The target was epididymal-specific lipocalin-8-like isoform X1, from Notamacropus eugenii.

Target sequence: MPRLSLSMSCFDKFIGLWYEVGVISNSDVFMKPKFSIKIGVMLTALNQGGIFTMMIYDKYGQCVLEQFLAIPMGIPGKYRIPHSREFQVMGTDYENYAILEFVLLLKKKRHIVTKLYSRNSSPKPNDINIFKEFWAERDYTEEQIYMLQTDEKCTKMILYVPRRKHVIRSIGRN

Starting minibinder sequence: EETKKETVERVIANVIDYLKEQLKAAKDSGDDSKANKKRIKKLEKKLKFFEAVEKGDPKAVKDLMNQ

Predicted structure:
Amino acid sequence: MPRLSLSMSCFDKFIGLWYEVGVISNSDVFMKPKFSIKIGVMLTALNQGGIFTMMIYDKYGQCVLEQFLAIPMGIPGKYRIPHSREFQVMGTDYENYAILEFVLLLKKKRHIVTKLYSRNSSPKPNDINIFKEFWAERDYTEEQIYMLQTDEKCTKMILYVPRRKHVIRSIGRN
Amino acid sequence: EETKKETVERVIANVIDYLKEQLKAAKDSGDDSKANKKRIKKLEKKLKFFEAVEKGDPKAVKDLMNQ
Repeated sequence: MPRLSLSMSCFDKFIGLWYEVGVISNSDVFMKPKFSIKIGVMLTALNQGGIFTMMIYDKYGQCVLEQFLAIPMGIPGKYRIPHSREFQVMGTDYENYAILEFVLLLKKKRHIVTKLYSRNSSPKPNDINIFKEFWAERDYTEEQIYMLQTDEKCTKMILYVPRRKHVIRSIGRN
Repeated sequence: EETKKETVERVIANVIDYLKEQLKAAKDSGDDSKANKKRIKKLEKKLKFFEAVEKGDPKAVKDLMNQ
């Protein structure tokens, strides 16, 4: 699996929209509430001091927007985020898939959640296979690898404005 | 067709529009409860944050991330 350095020059390739299309965790405490949470999207952009990150997802019928700055931890691909969390980019080709491992510290215990992101809401079979191989050394179930939002109301309202399309027009259109 | 940077700009603009709609709905609801007043305050704060992101004001973004 190719793993590229996440230096500043690599951040340009990582920016943009990523759909969360797969989730793997062996933590019951983390995953039980998540069964009522739809898989969402992640938007990344360069920002001074780190990676601006926004998560958009449906939680119990409500649109949740969570934003944070991911701060480099001095280990390539590893970032600190708020609320006793961190993540590491485990692999990406920048154009199709990214595999991120999130670590949460809850009650003195580390909980690991591994997520497959795709540039497309319908991930390619090869990207799913890469994700399965990454998890092959661990305890996993197929129902935890792939979870798309069946109710796309929240992401649709934010990512696309179906009732009022914003026509982005270039300056100097005349 | 759309570059990754253009996608980021469009999504940020859509988030701002979404927050404005949510704020208008909360203000127009006729709900004077303490819970709705808190919701309005939170929406206003989040809207200011994304407007600062859209303007490219890194100081304002940093200040607002203190949540």

Every structure and every shift in binding described here came from a computer's assessment of predicted interfaces, not from measurement.

## Position 19

Consider L19Q, in the binder's first helix. Relative to the starting design, predicted affinity was neither raised nor lowered. Leucine had rested against the target's Leu65, which glutamine only grazed. New packing by the binder's Phe50 and Val53 may have compensated. We kept the starting design.

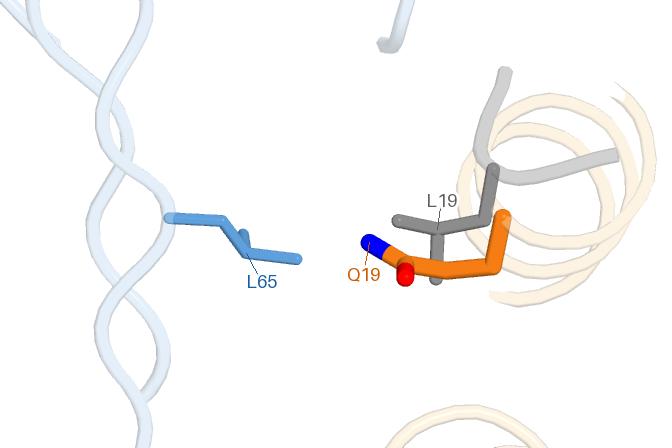
L19Q beside the target's Leu65, with the old side chain gray, the new one orange and target residues blue. Each close-up shows one of several predicted models, with close polar atoms joined by dashes; the description keeps to bonds found in a majority of the models.

## Position 49

F49M, in the second helix, appeared to improve predicted binding. Methionine met the same target residues as phenylalanine, Phe52 and Gln67. Perhaps its flexible chain let the helices settle more closely, since the binder's Phe50, Val53 and Val61 picked up the target's Leu65, Phe52 and Asn47, respectively. This variant became the current lead.

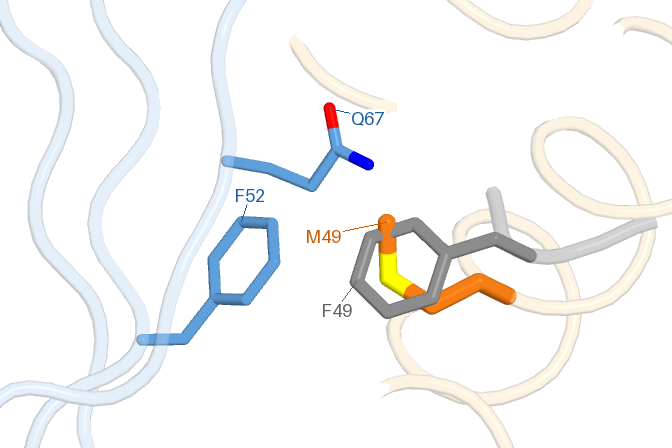
F49M with the target's Phe52 and Gln67.

## Positions 4 and 49

Next came K4R with M49F. This binder was predicted to bind more weakly than the current lead. Arginine kept lysine's salt bridge to the target's Glu95 and added a hydrogen bond to the backbone of Tyr94, while the binder's Met65 lost the target's Phe52. Undoing the helpful methionine at 49 was the likelier culprit, and we kept neither change.

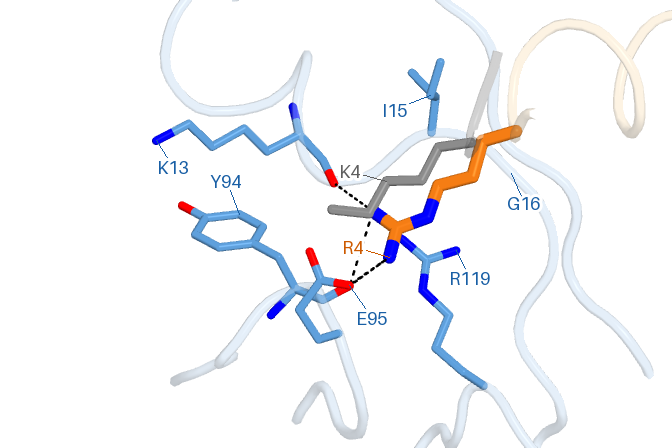
K4R among the target's Lys13, Ile15, Tyr94, Glu95 and Arg119.

## Position 5

Consider K5E, a charge reversal in the first helix. Computed affinity stayed about level with the current lead. Glutamate leaned on the target's Ile15, which lysine had only brushed, but found no charged partner. The change was not carried forward.

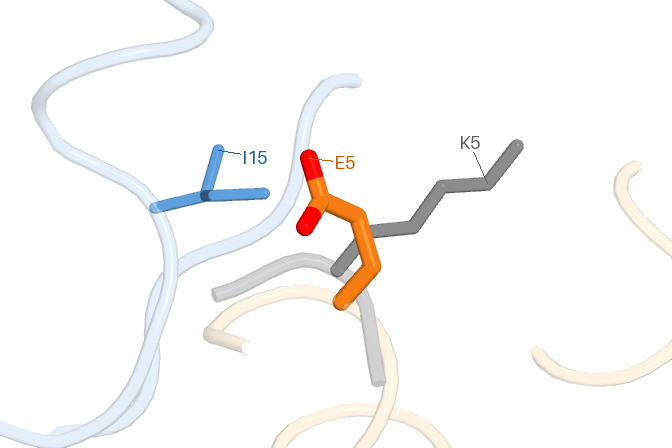
K5E next to the target's Ile15.

## Positions 15 and 18

V15T with Y18W appeared to strengthen binding in the model. Tyrosine had reached only the target's Met157, whereas tryptophan also covered Ile56, Cys63 and Leu65. A broad indole ring plausibly suited that hydrophobic patch. Threonine kept valine's contact with the target's Met54 and traded Ile158 for Leu65. We couldn't divide the credit, and both changes entered the current lead.

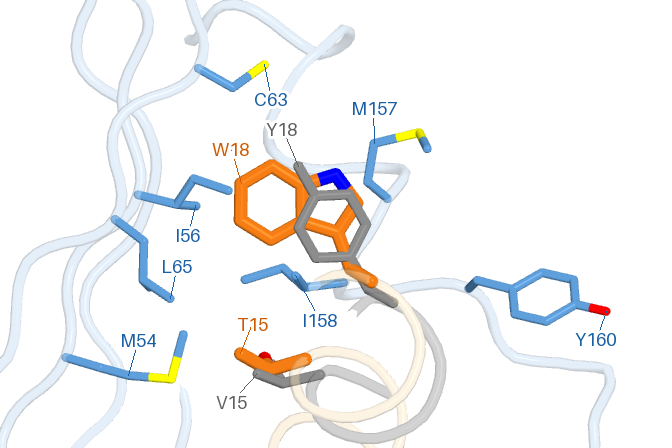
Y18W and V15T with the target's Met54, Ile56, Cys63, Leu65, Met157 and Ile158.

## Positions 10 and 61

Then came R10M with V61T. This binder was expected to bind far more weakly than the current lead. Arginine had donated a hydrogen bond to the backbone of the target's Leu159. Methionine lay against Leu159 and Val161 but could not replace that bond, a plausible reason for the drop. Threonine, in the third helix, still met the target's Asn47, though it could have shared the blame. Both were discarded.

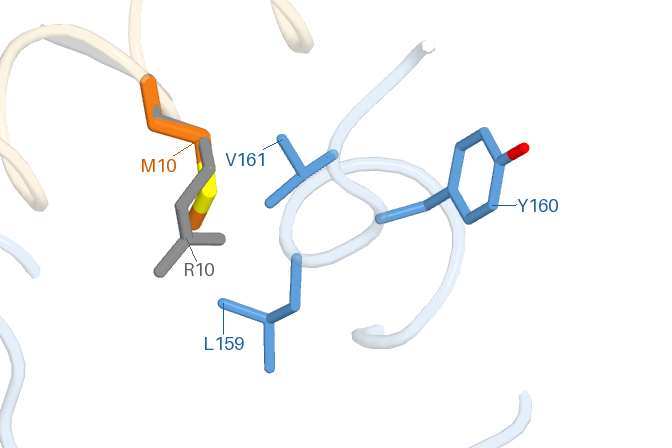
R10M beside the target's Leu159, Tyr160 and Val161.

## Positions 10 and 58

Consider R10K with P58V. Predicted affinity fell below that of the current lead. Lysine preserved the charge, yet lost the bond to the target's Leu159 backbone, suggesting that arginine's reach and guanidinium group mattered. Valine, like proline, sat against the target's Gln48. Neither change was isolated, and neither was kept.

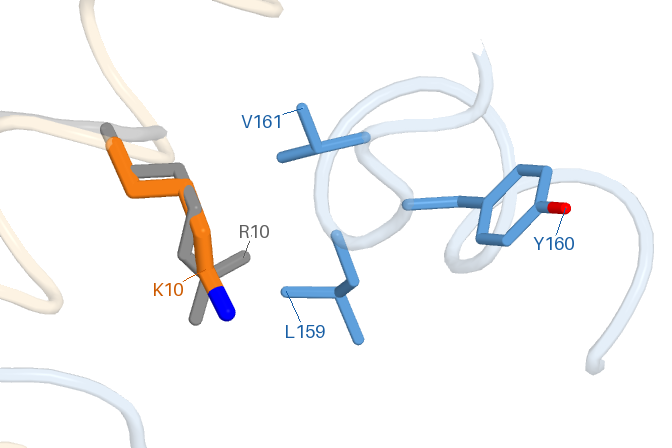
R10K near the target's Leu159, Tyr160 and Val161.

## Positions 58 and 65

P58D with M65A, both in the third helix, appeared to improve computed binding. Proline had simply rested on the target's Gln48. Aspartate formed hydrogen bonds with Asn47 and the backbone of Gln48, and its own backbone bonded to Asn47 too. Unlike proline, it offered a polar side chain and a backbone NH to this loop.

Alanine gave up methionine's contacts with the target's Phe52, Gln67 and Phe68, keeping only Leu69, while the binder's Met49 picked up Phe68. The new bonds were an appealing explanation, but the changes came together. Both joined the current lead.

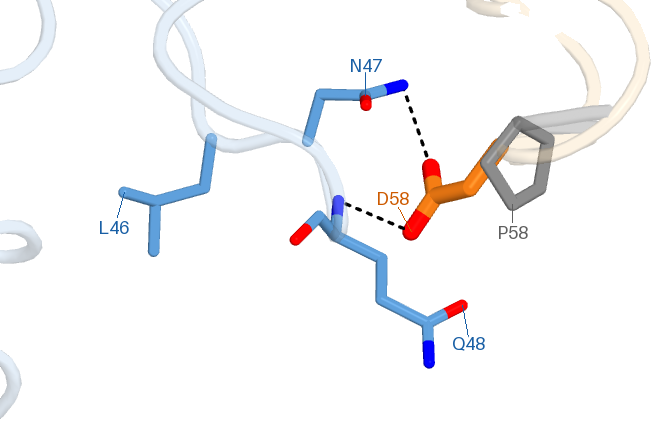
P58D with the target's Leu46, Asn47 and Gln48.

## Positions 4 and 53

We evaluated K4F with V53S. This binder was predicted to bind far more weakly, and the model could not place it reliably. Lysine had paired with the target's Glu95 and bonded to the backbone of Lys13, neither of which a phenyl ring could do. Serine removed the valine that had met the target's Phe52. Either loss might have been responsible, and the current lead stood.

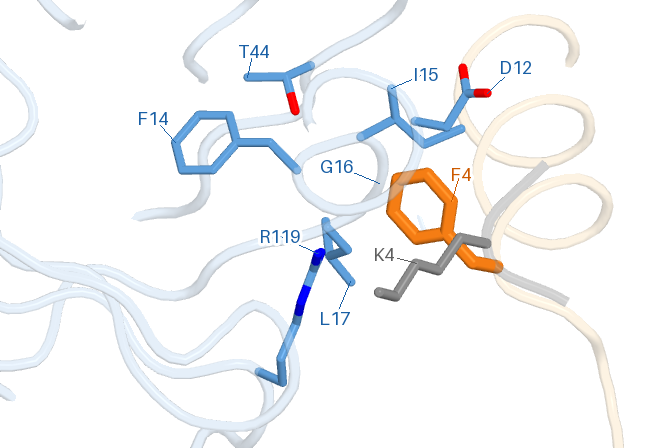
K4F laid onto the earlier design's pose, near the target's Phe14, Ile15, Leu17 and Arg119.

## Positions 9 and 50

Consider E9A with F50L. Modelled affinity was essentially unmoved. Position 9 had no lasting target contact as either residue. Leucine kept phenylalanine's hold on the target's Phe52 and Met54 but let go of Leu65 and Gln67. The binder's Thr15 regained Met54 and Leu65, perhaps making up the difference. We kept the current lead.

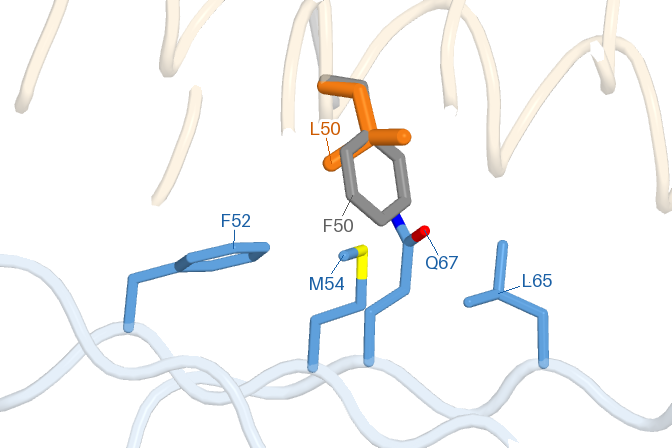
F50L with the target's Phe52, Met54, Leu65 and Gln67.

## Position 4

K4Q appeared to impair predicted binding. The binder adopted a different pose, with glutamine against the target's Gln67, away from lysine's partners Lys13 and Glu95. Because this change came alone, it suggested that the positive charge helped anchor the first helix, despite the target's nearby Arg119. Lysine stayed.

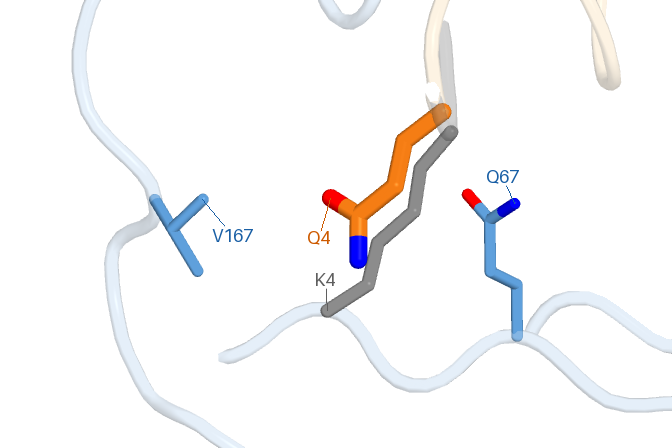
K4Q with the target's Gln67 and Val167, the old binder laid onto the new pose.

## Positions 5 and 53

Next we evaluated K5I with V53M. This binder was computed to bind far more weakly than the current lead, and it too docked differently. Isoleucine skimmed the target's Val167, Ile168 and Arg169 instead of Ile15, and methionine met Leu43 where valine had met Phe52. A longer side chain at 53 may have fitted poorly, but contacts in a new pose couldn't settle the cause. Both were dropped.

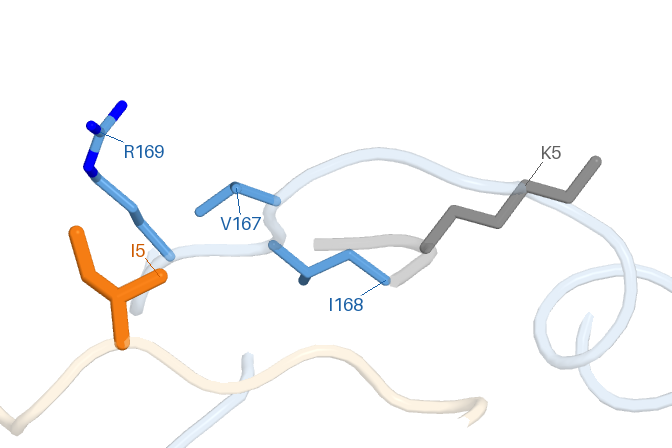
K5I near the target's Val167, Ile168 and Arg169, the old binder laid onto the new pose.

## Positions 11 and 18

Consider V11F with W18I. Predicted affinity dropped sharply. Valine had nestled among the target's Leu43, Met54 and Ile158, while the bulkier phenylalanine kept Leu43 but turned to Leu17 and Leu159. Isoleucine lost tryptophan's coverage of the target's Ile56 and Leu65 and hardly reached Met157. Both replacements were hydrophobic, so size and shape probably mattered at one or both sites. The current lead remained.

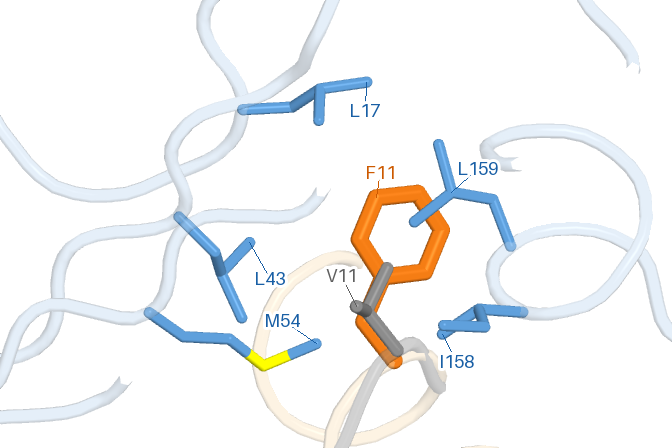
V11F among the target's Leu17, Leu43, Met54, Ile158 and Leu159.

## Position 4 again

K4R, now alone, appeared to have no real effect on modelled binding. Arginine preserved lysine's interactions, including the salt bridge to the target's Glu95, and its extra bond to the Tyr94 backbone brought no evident gain. That supported blaming M49F for the earlier pair's decline, although the background had since changed. We retained lysine.

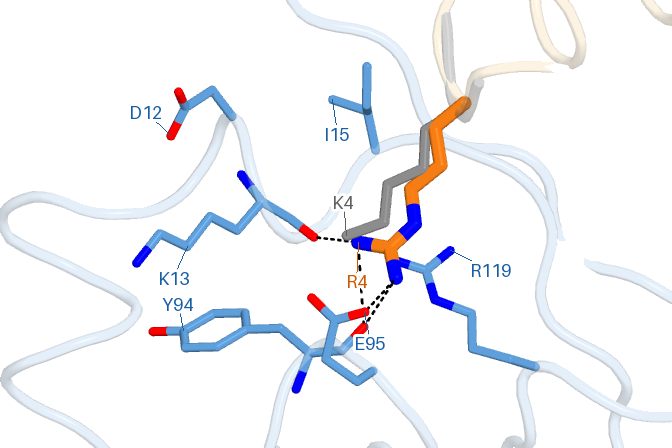
K4R with the target's Lys13, Ile15, Tyr94, Glu95 and Arg119.

## Position 50

We evaluated F50E. This binder was predicted to bind about as strongly as the current lead. Glutamate abandoned the ring's packing on the target's Phe52, Met54 and Leu65 and formed a hydrogen bond with Gln67, while the binder's Lys46 lost its bond to that glutamine. As with leucine here, the binder's Thr15 regained Met54 and Leu65, possibly cushioning the loss. Phenylalanine stayed.

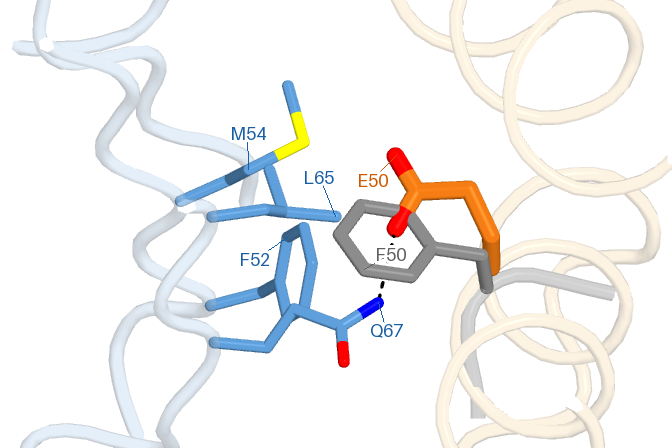
F50E with the target's Phe52, Met54, Leu65 and Gln67.

## Positions 10 and 46

Consider R10K with K46M. Relative to the current lead, expected affinity was lowered. Lysine at 10 lost arginine's bonds to the backbone of the target's Leu159 and Tyr160. Methionine at 46, in the second helix, still touched the target's Leu65 and Gln67, but without lysine's hydrogen bonds to them. Either loss could have explained the decline, and neither change was kept.

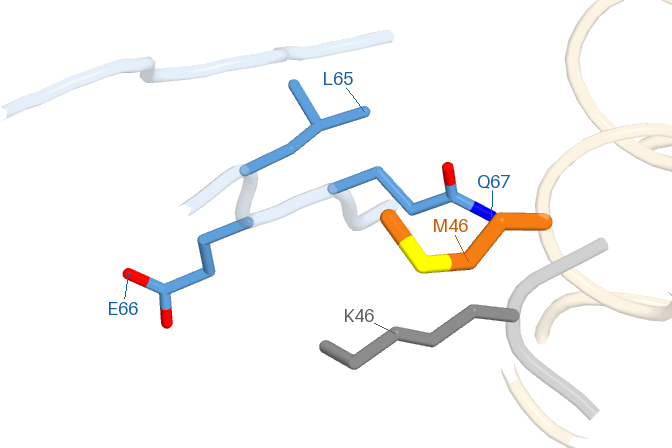
K46M beside the target's Leu65, Glu66 and Gln67.

## What the predictions favored

The best design carried V15T, Y18W, F49M, P58D and M65A. It had a confidently modelled interface and was predicted to bind far better than the starting design.

Final sequence: EETKKETVERVIANTIDWLKEQLKAAKDSGDDSKANKKRIKKLEKKLKMFEAVEKGDDKAVKDLANQ

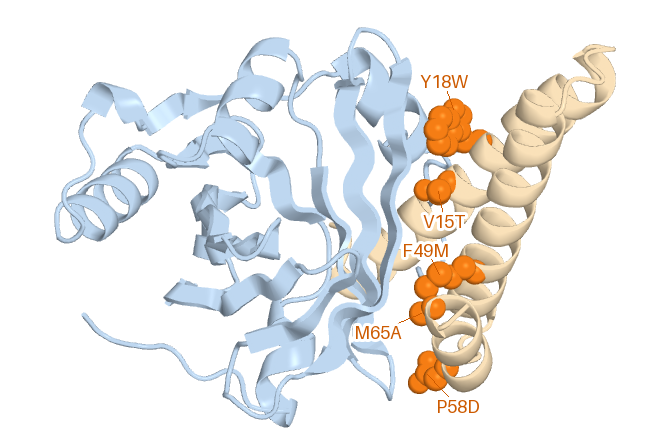
The final complex, with the target pale blue, the binder pale orange and side chains that differ from the start as orange spheres.

The predictions favored a hydrophobic center with well-matched shapes. The binder's Val8, Val11 and Ile12 met the target's Leu43, and Trp18 spread over Ile56, Leu65 and Met157. At the target's Phe52, the model preferred methionine to phenylalanine at binder position 49, alongside a compact Val53.

Around that center, it favored polar anchors: lysine or arginine at binder position 4 for the target's Glu95, Arg10 for the backbone of Leu159 and Tyr160, Lys46 for Leu65 and Gln67, and Asp58 for Asn47 and Gln48. Binder positions 5, 9, 19 and 50 tolerated at least some substitution.

The clearest things to avoid were losing the positive charge at 4 and restoring phenylalanine at 49. Replacing Arg10, Lys46 or Val53, enlarging Val11 and shrinking Trp18 also accompanied weaker predicted binding, though each was tested only alongside another change.